# Substitutions at the interface of a minibinder and an EIIB subunit

The target was the PTS transporter subunit EIIB from Agathobaculum, or possibly one domain of it.

Target sequence: MQLSEAGVAGCAAAMLAAVGGRDNVLSIGSCMTRLRLCLRDSAAVDEAGLRAAGAAGVLRRADGEVHVVIGAGVHRLAREMEKLVQ

Starting binder sequence: SLSYEEIADRWFEVIEKLEKLTKEEVTKEELEEAIELFFQLFESGELDKYPKGAEEIVDRLDPVAEKFLSKEEFEKMFNKAYKELKEANQ

Modelled complex:
């Protein structure tokens, strides 16, 4: 999946906003295919906003995590999002 | 063209084989097929209709990819599959 034309930093900001902003994010992880998010309130997730920011899909896991399918560049994206929540 | 169910059936067949192979036995083509089919399933717009299957698909791909590929190799294959799918939809 191609990240937005605004680059990784713009994509990270858009995704962070779509998951309820920095105060909603407890942790950010990544694996080969996706972001793995622990959120205070998963109901705050704007799935359409995540897709507009470049996500191929959103999975709400039974353990409460929210997984955002990204693909190529996901580790870079996760690092940029972590910068924004610091 | 294949239905979502036919693509999913093929993907599970491929992933089951890959889960059993060693690094010495696996081929690049098998890994590419798993990634290409994964993309087709995710870009179909139908994955939300099968949420239990969607969780299984993502859960099974990651360990296989980590077993056989570096991060750079995976990103290259994934990006190639994404580009090809995007071009086919034009």

Every structure described here, like every gain, loss or tie in binding, was computed rather than measured.

## Around the target's Cys31 to Arg34 and its N-terminus

In round 1, alanine in place of Asp62 and tyrosine in place of Phe78 appeared to impair predicted binding severely. The binder's Asp62, on helix 3, had rested against the target's Cys31, hydrogen-bonded to Thr33 and formed a salt bridge with Arg34. Phe78, on helix 4, had covered the target's Ile70 and Gly71.

The variant could not be placed reliably on the target. Alanine lacks the carboxylate those polar bonds need, but the added hydroxyl at position 78 may also have mattered. The starting design remained the baseline, the best design so far, from which each variant was made.

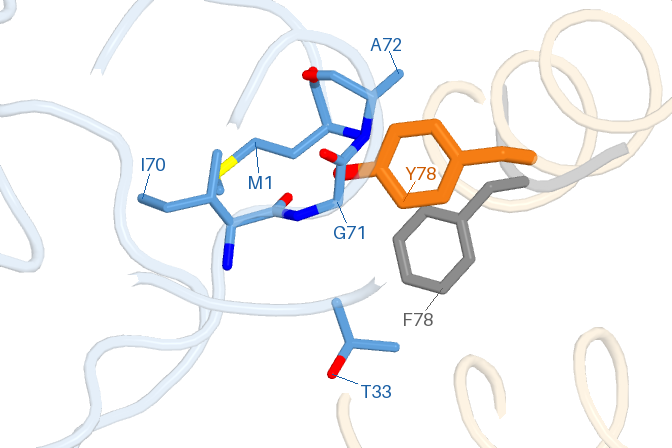
Tyrosine (orange) in place of Phe78 (gray), laid onto the baseline's pose, with target residues in blue, including Ile70, Gly71 and Ala72. Dashes in these pictures mark polar contacts in a single prediction; some don't hold up in repeat predictions, and the text doesn't count them.

In round 2, a variant with phenylalanine in place of Tyr82 was set against the baseline, and its computed binding was about the same. Either ring lay against the target's Met1 and Gln2, which suggested that the tyrosine hydroxyl contributed little. Tyr82 stayed.

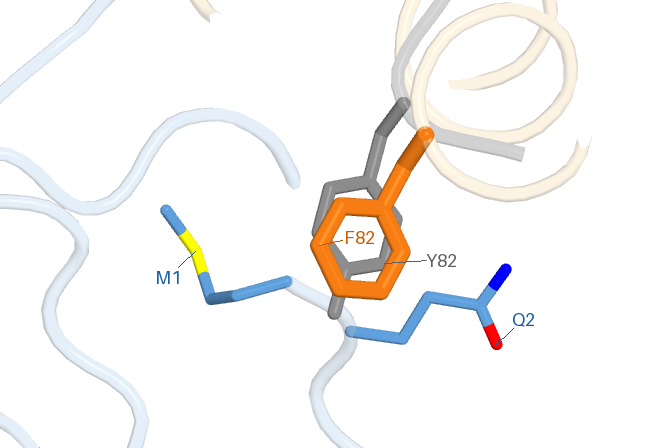
Phenylalanine in place of Tyr82, beside the target's Met1 and Gln2.

Round 3 assessed histidine in place of Glu43 with valine in place of Asp62: a large loss in predicted affinity. Glu43, on helix 2, had made no lasting contact with the target, and the variant had no dependable bound structure. Valine was the likelier cause, since its branched, nonpolar side chain cannot replace the bonds to the target's Thr33 and Arg34. Neither substitution was kept.

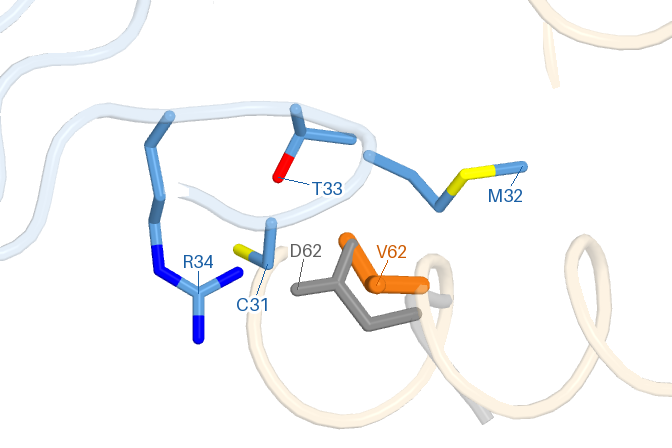
Valine in place of Asp62, laid onto the baseline's pose, near the target's Cys31, Met32, Thr33 and Arg34.

Per the model, round 4's phenylalanine in place of Asp62 and methionine in place of Phe74 probably lowered affinity sharply. The binder's Phe74 had sat against the target's Met32 and Thr33, so both substitutions affected the same target loop. No convincing complex emerged to separate the effect of a bulky ring at a polar site from that of a flexible chain at an aromatic one. The baseline stood.

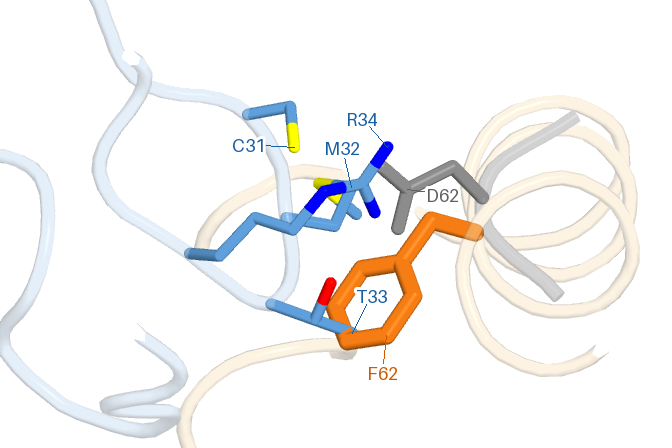
Phenylalanine in place of Asp62, laid onto the baseline's pose, near the target's Cys31 to Arg34.

## Near the target's Glu47 and Arg61

In round 5, proline in place of Asp48 and lysine in place of Glu55 produced much looser modelled binding than the baseline. The binder's Asp48, in a loop, had lain near the like charge of the target's Glu47, while Glu55, on helix 3, had formed a salt bridge with the target's Arg61.

The variant's placement was uncertain. Any relief from removing the aspartate may have been outweighed by a lysine facing an arginine, or by proline constraining the loop. Both were dropped.

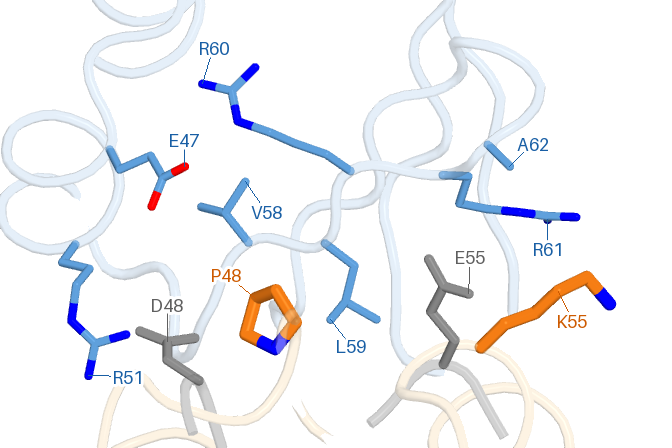
Lysine in place of Glu55 and proline in place of Asp48, with target residues including Glu47, Leu59 and Arg61.

## The target's Met32 loop and the binder's helix 4

In round 6, glutamate in place of Asp62 and phenylalanine in place of Tyr82 appeared to weaken predicted binding. The new contacts could not be established, but Phe82 alone had been neutral, which pointed to position 62. Glutamate keeps the charge and adds a methylene group, so the site at the target's Thr33 and Arg34 seemed sensitive to reach as well as charge. The variant was set aside.

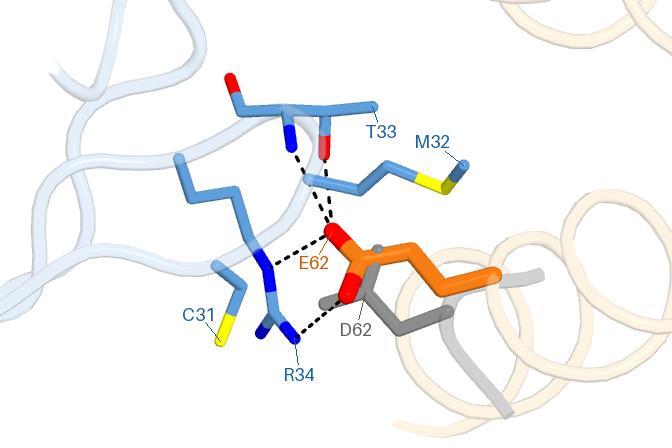
Glutamate in place of Asp62, beside the target's Cys31 to Arg34.

Round 7 compared tyrosine in place of Phe74 plus phenylalanine in place of Tyr82 with the baseline, and computed binding was essentially indistinguishable. Tyr74 still met the target's Met32 and Thr33, while Phe82 kept the target's Met1 and exchanged Gln2 for Ala56. The binder's Asp59 lost its salt bridge to the target's Arg34, and Ala65 parted from the target's Met32, at no evident net cost. Similar rings seemed interchangeable here, and the baseline did not change.

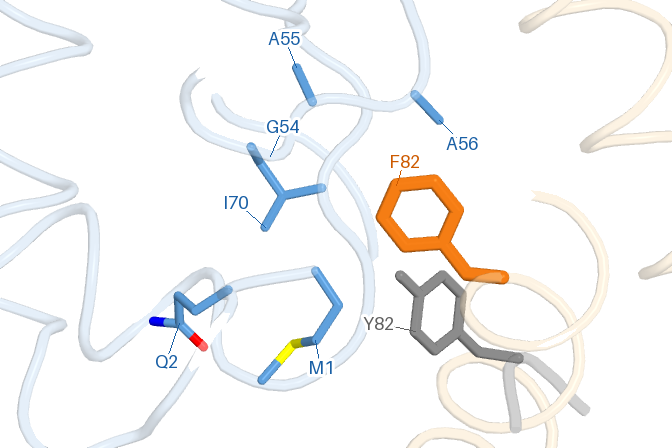
Phenylalanine in place of Tyr82, with target residues including Met1, Gln2 and Ala56.

Round 8 evaluated glutamate in place of Lys71: a gain in predicted affinity. Before and after, this helix 4 residue leaned on the target's His75, so no new contact explained the result. With the target's Arg76 next in the chain, an acid plausibly suited the local charge better than lysine did. Glu71 entered the baseline.

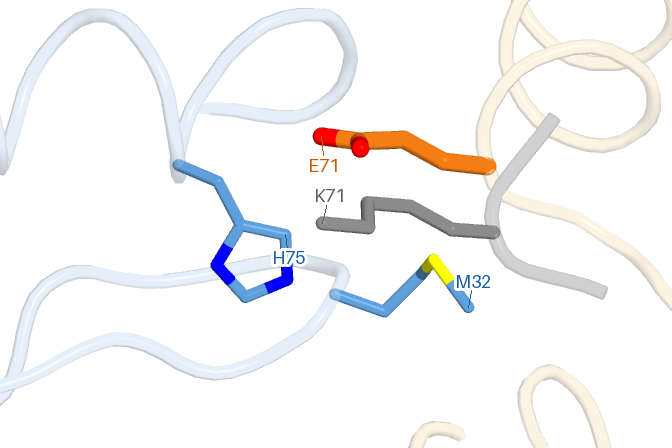
Glutamate in place of Lys71, near the target's Met32 and His75.

## The target's strands around Ala56 and Val69

According to the model, round 9's leucine in place of Phe42 and methionine in place of Asp48 probably boosted affinity greatly. Phe42, on helix 2, had pressed on the target's Ala56 and Val69, which leucine only grazed. Asp48 had lacked a stable partner, whereas methionine lay along the target's Gly57, Val58 and Leu59.

The binder's other residues adjusted too. Glu55 reached the target's Leu59, and Asp62 gained a hydrogen bond to the backbone of the target's Met32. The binder's own Val58 gave up the target's Leu59 and a backbone hydrogen bond to Arg34, and met the target's Val69, which the binder's Phe38 left. A nonpolar loop residue and less bulk on helix 2 may have let the surfaces fit better, although this round could not divide the credit. Both were carried forward.

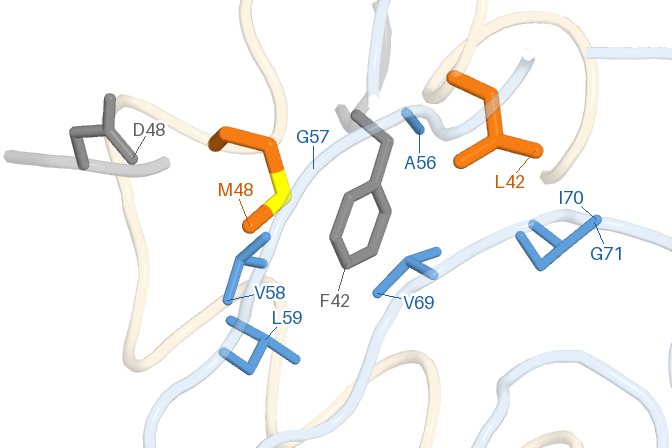
Leucine in place of Phe42 and methionine in place of Asp48, with target residues including Ala56 to Leu59 and Val69.

## Along the binder's helix 3

In round 10, isoleucine in place of Leu61 gave looser predicted binding than the baseline. Leucine had nestled against the target's Thr33, but isoleucine, which branches nearer the backbone, scarcely reached it. The binder's Leu42 gained contact with the target's Ala56, and the binder's Val58 recovered its backbone hydrogen bond to the target's Arg34. In these surroundings, that apparently did not offset the poorer fit, and Leu61 stayed.

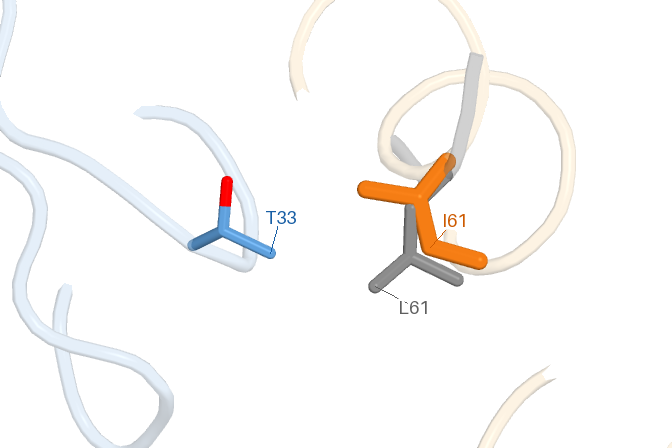
Isoleucine in place of Leu61, beside the target's Thr33.

In round 11, isoleucine in place of Leu61 with threonine in place of Ser70 appeared to impair modelled binding. Ile61 again made little contact with the target's Thr33, and loop position 70 only brushed the target's Met32 with either side chain. The binder's Leu42 and Met48 met the target's Ala56, and Glu43 hydrogen-bonded to the backbone of the target's Met1, but these additions brought no rescue. The pair was not kept.

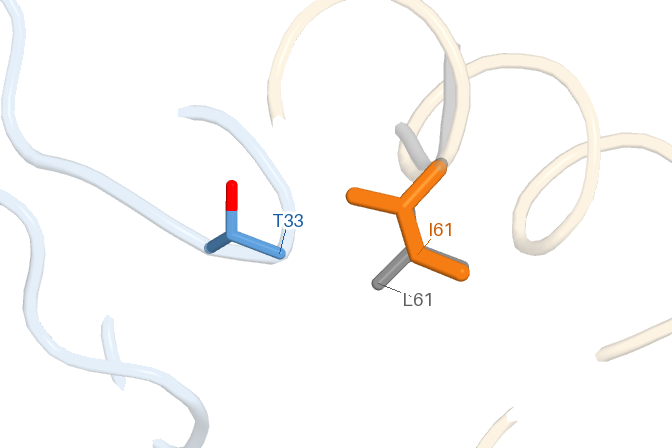
Isoleucine in place of Leu61 in the round 11 variant, with the target's Thr33.

In round 12, a variant with serine in place of Asp62 and threonine in place of Tyr82 was weighed against the baseline, and its predicted binding was far inferior. Asp62 had by then been hydrogen-bonding to the backbone of the target's Met32 and Thr33, alongside its other bonds, and Tyr82 had rested on the target's Gln2.

No trustworthy arrangement was found for the variant. Serine cannot form a salt bridge and threonine offers less surface than a ring, so either could have contributed. The baseline held.

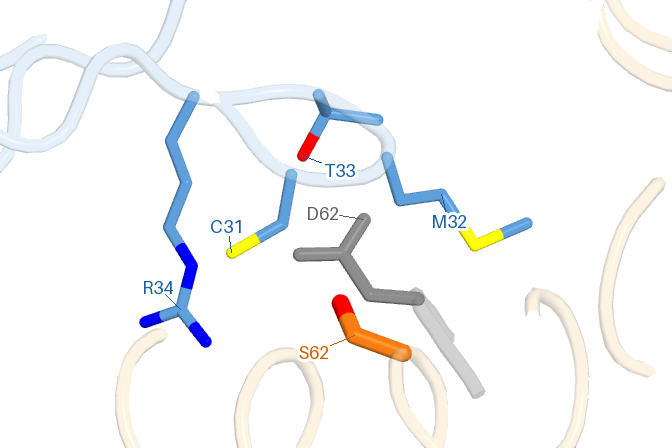
Serine in place of Asp62, near the target's Cys31 to Arg34.

Round 13 tested proline in place of Glu55 with lysine in place of Leu61: a steep loss in computed affinity. Glu55 had touched the target's Leu59 and paired with Arg61, while Leu61 had met the target's Thr33. How the variant would sit remained unresolved. Proline removes the charge and can distort a helix, and lysine brings a charge to a packing position, so both were plausible causes. Neither was retained.

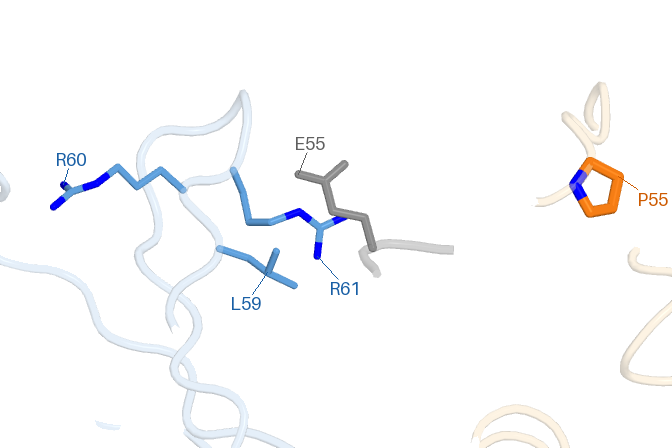
Proline in place of Glu55, laid onto the baseline's pose, near the target's Leu59, Arg60 and Arg61.

By the model's estimate, round 14's leucine in place of Glu66 probably reduced affinity greatly. Both side chains lay against the target's Met32. However, the binder's Asp62 lost its packing against the target's Cys31 and Thr33 and its hydrogen bond to the Met32 backbone. Although leucine is a natural partner for methionine, here it seemed to disturb the polar network a helical turn away. Glu66 stayed.

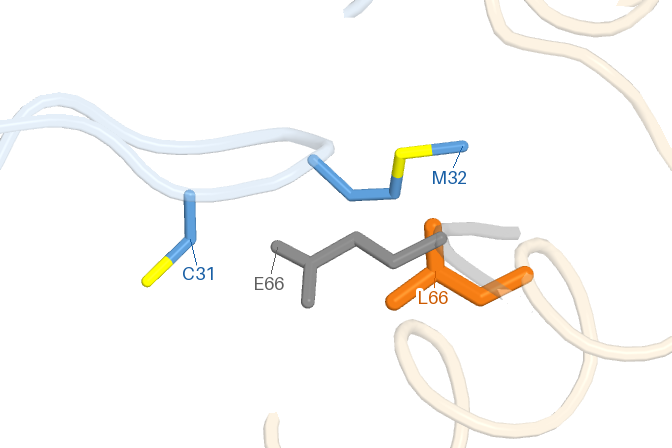
Leucine in place of Glu66, beside the target's Cys31 and Met32.

In round 15, leucine in place of Glu55 and aspartate in place of Glu66 produced far looser predicted binding than the baseline. Leu55 still touched the target's Leu59 and Arg61 but could form no salt bridge, and the shorter Asp66 hardly reached the target's Met32. The binder's Glu71 also lost a hydrogen bond to the backbone of the target's Arg76. Lost charge, lost reach or both may have been responsible, and the variant was discarded.

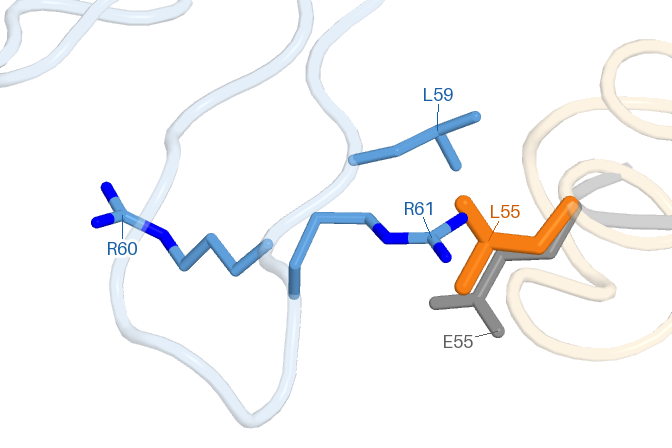
Leucine in place of Glu55, with the target's Leu59, Arg60 and Arg61.

## The binder's helix 2 and its surroundings

In round 16, valine in place of Phe39 with isoleucine in place of Leu61 appeared to improve predicted binding. Position 39 had no persistent target contact before or after, and Ile61 again only skimmed the target's Thr33. The binder's Leu42 and Leu47 settled onto the target's Ala56, Glu43 hydrogen-bonded to the backbone of the target's Met1, and Glu71 lost its bond to the target's Arg76.

Because Ile61 alone had been unfavorable on the same baseline, Val39 evidently made the difference. It may have acted indirectly, by changing how helix 2 sat, though some of the same contacts had arisen in round 11 without a gain. Both substitutions joined the baseline.

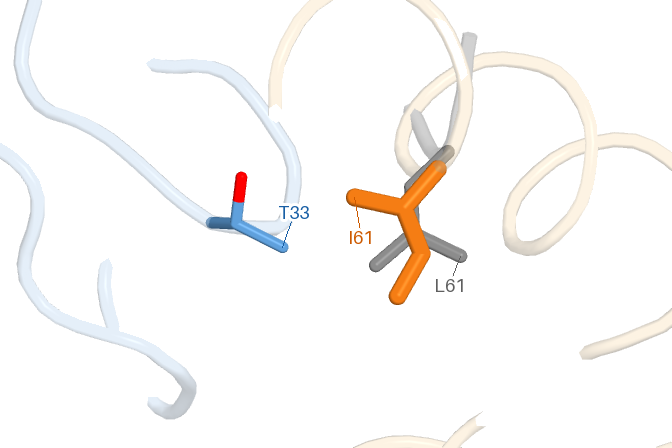
Isoleucine in place of Leu61 in the round 16 variant, with the target's Thr33.

In round 17, a variant with phenylalanine in place of Leu42 was set against the baseline, and its computed binding was much poorer. The ring kept the target's Ala56 and added Val69, while the binder's Asp62 came to lean on the target's Met32 but lost the hydrogen bond to its backbone. That bond had appeared when Leu42 arrived in round 9, suggesting that bulk here could shift the fit elsewhere in the interface. Leu42 was retained.

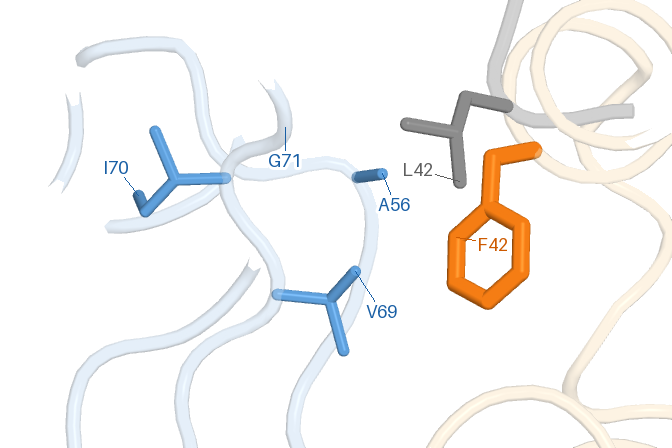
Phenylalanine in place of Leu42, near the target's Ala56, Val69, Ile70 and Gly71.

## The whole interface

The best design was that of round 16, which differed from the start by Val39, Leu42, Met48, Ile61 and Glu71. Its predicted binding was far better than the starting design's, and its interface was modelled with confidence.

Final binder sequence: SLSYEEIADRWFEVIEKLEKLTKEEVTKEELEEAIELFVQLLESGELMKYPKGAEEIVDRIDPVAEKFLSEEEFEKMFNKAYKELKEANQ

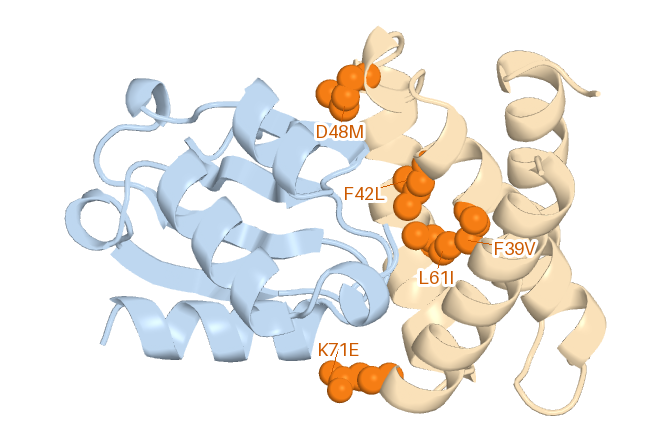
The final complex, with the target in pale blue, the binder in pale orange and the side chains that differ from the start as orange spheres.

The predictions most consistently favored aspartate at binder position 62, where a short acid could engage the target's Cys31 to Arg34. Every variant that replaced it fared worse, even with glutamate, although each carried a second substitution. They also favored designs with glutamate at 55 facing the target's Arg61, at 66 beside its Met32, and at 71 near its His75.

For nonpolar packing, the predictions preferred leucine to phenylalanine at binder position 42, over the target's Ala56, accompanied by methionine at 48 along the same strand. Aromatic residues at 74, 78 and 82 completed the interface, with phenylalanine and tyrosine both tolerated at 74 and 82. Position 61 favored leucine while Phe39 was present, and isoleucine did well only alongside Val39.

The computed results argued against lysine at 71, leucine at 66, and the combinations that removed the acid at 55 or introduced proline. They also warned against adding hydrophobic bulk when it came at the expense of Asp62's hydrogen bonds.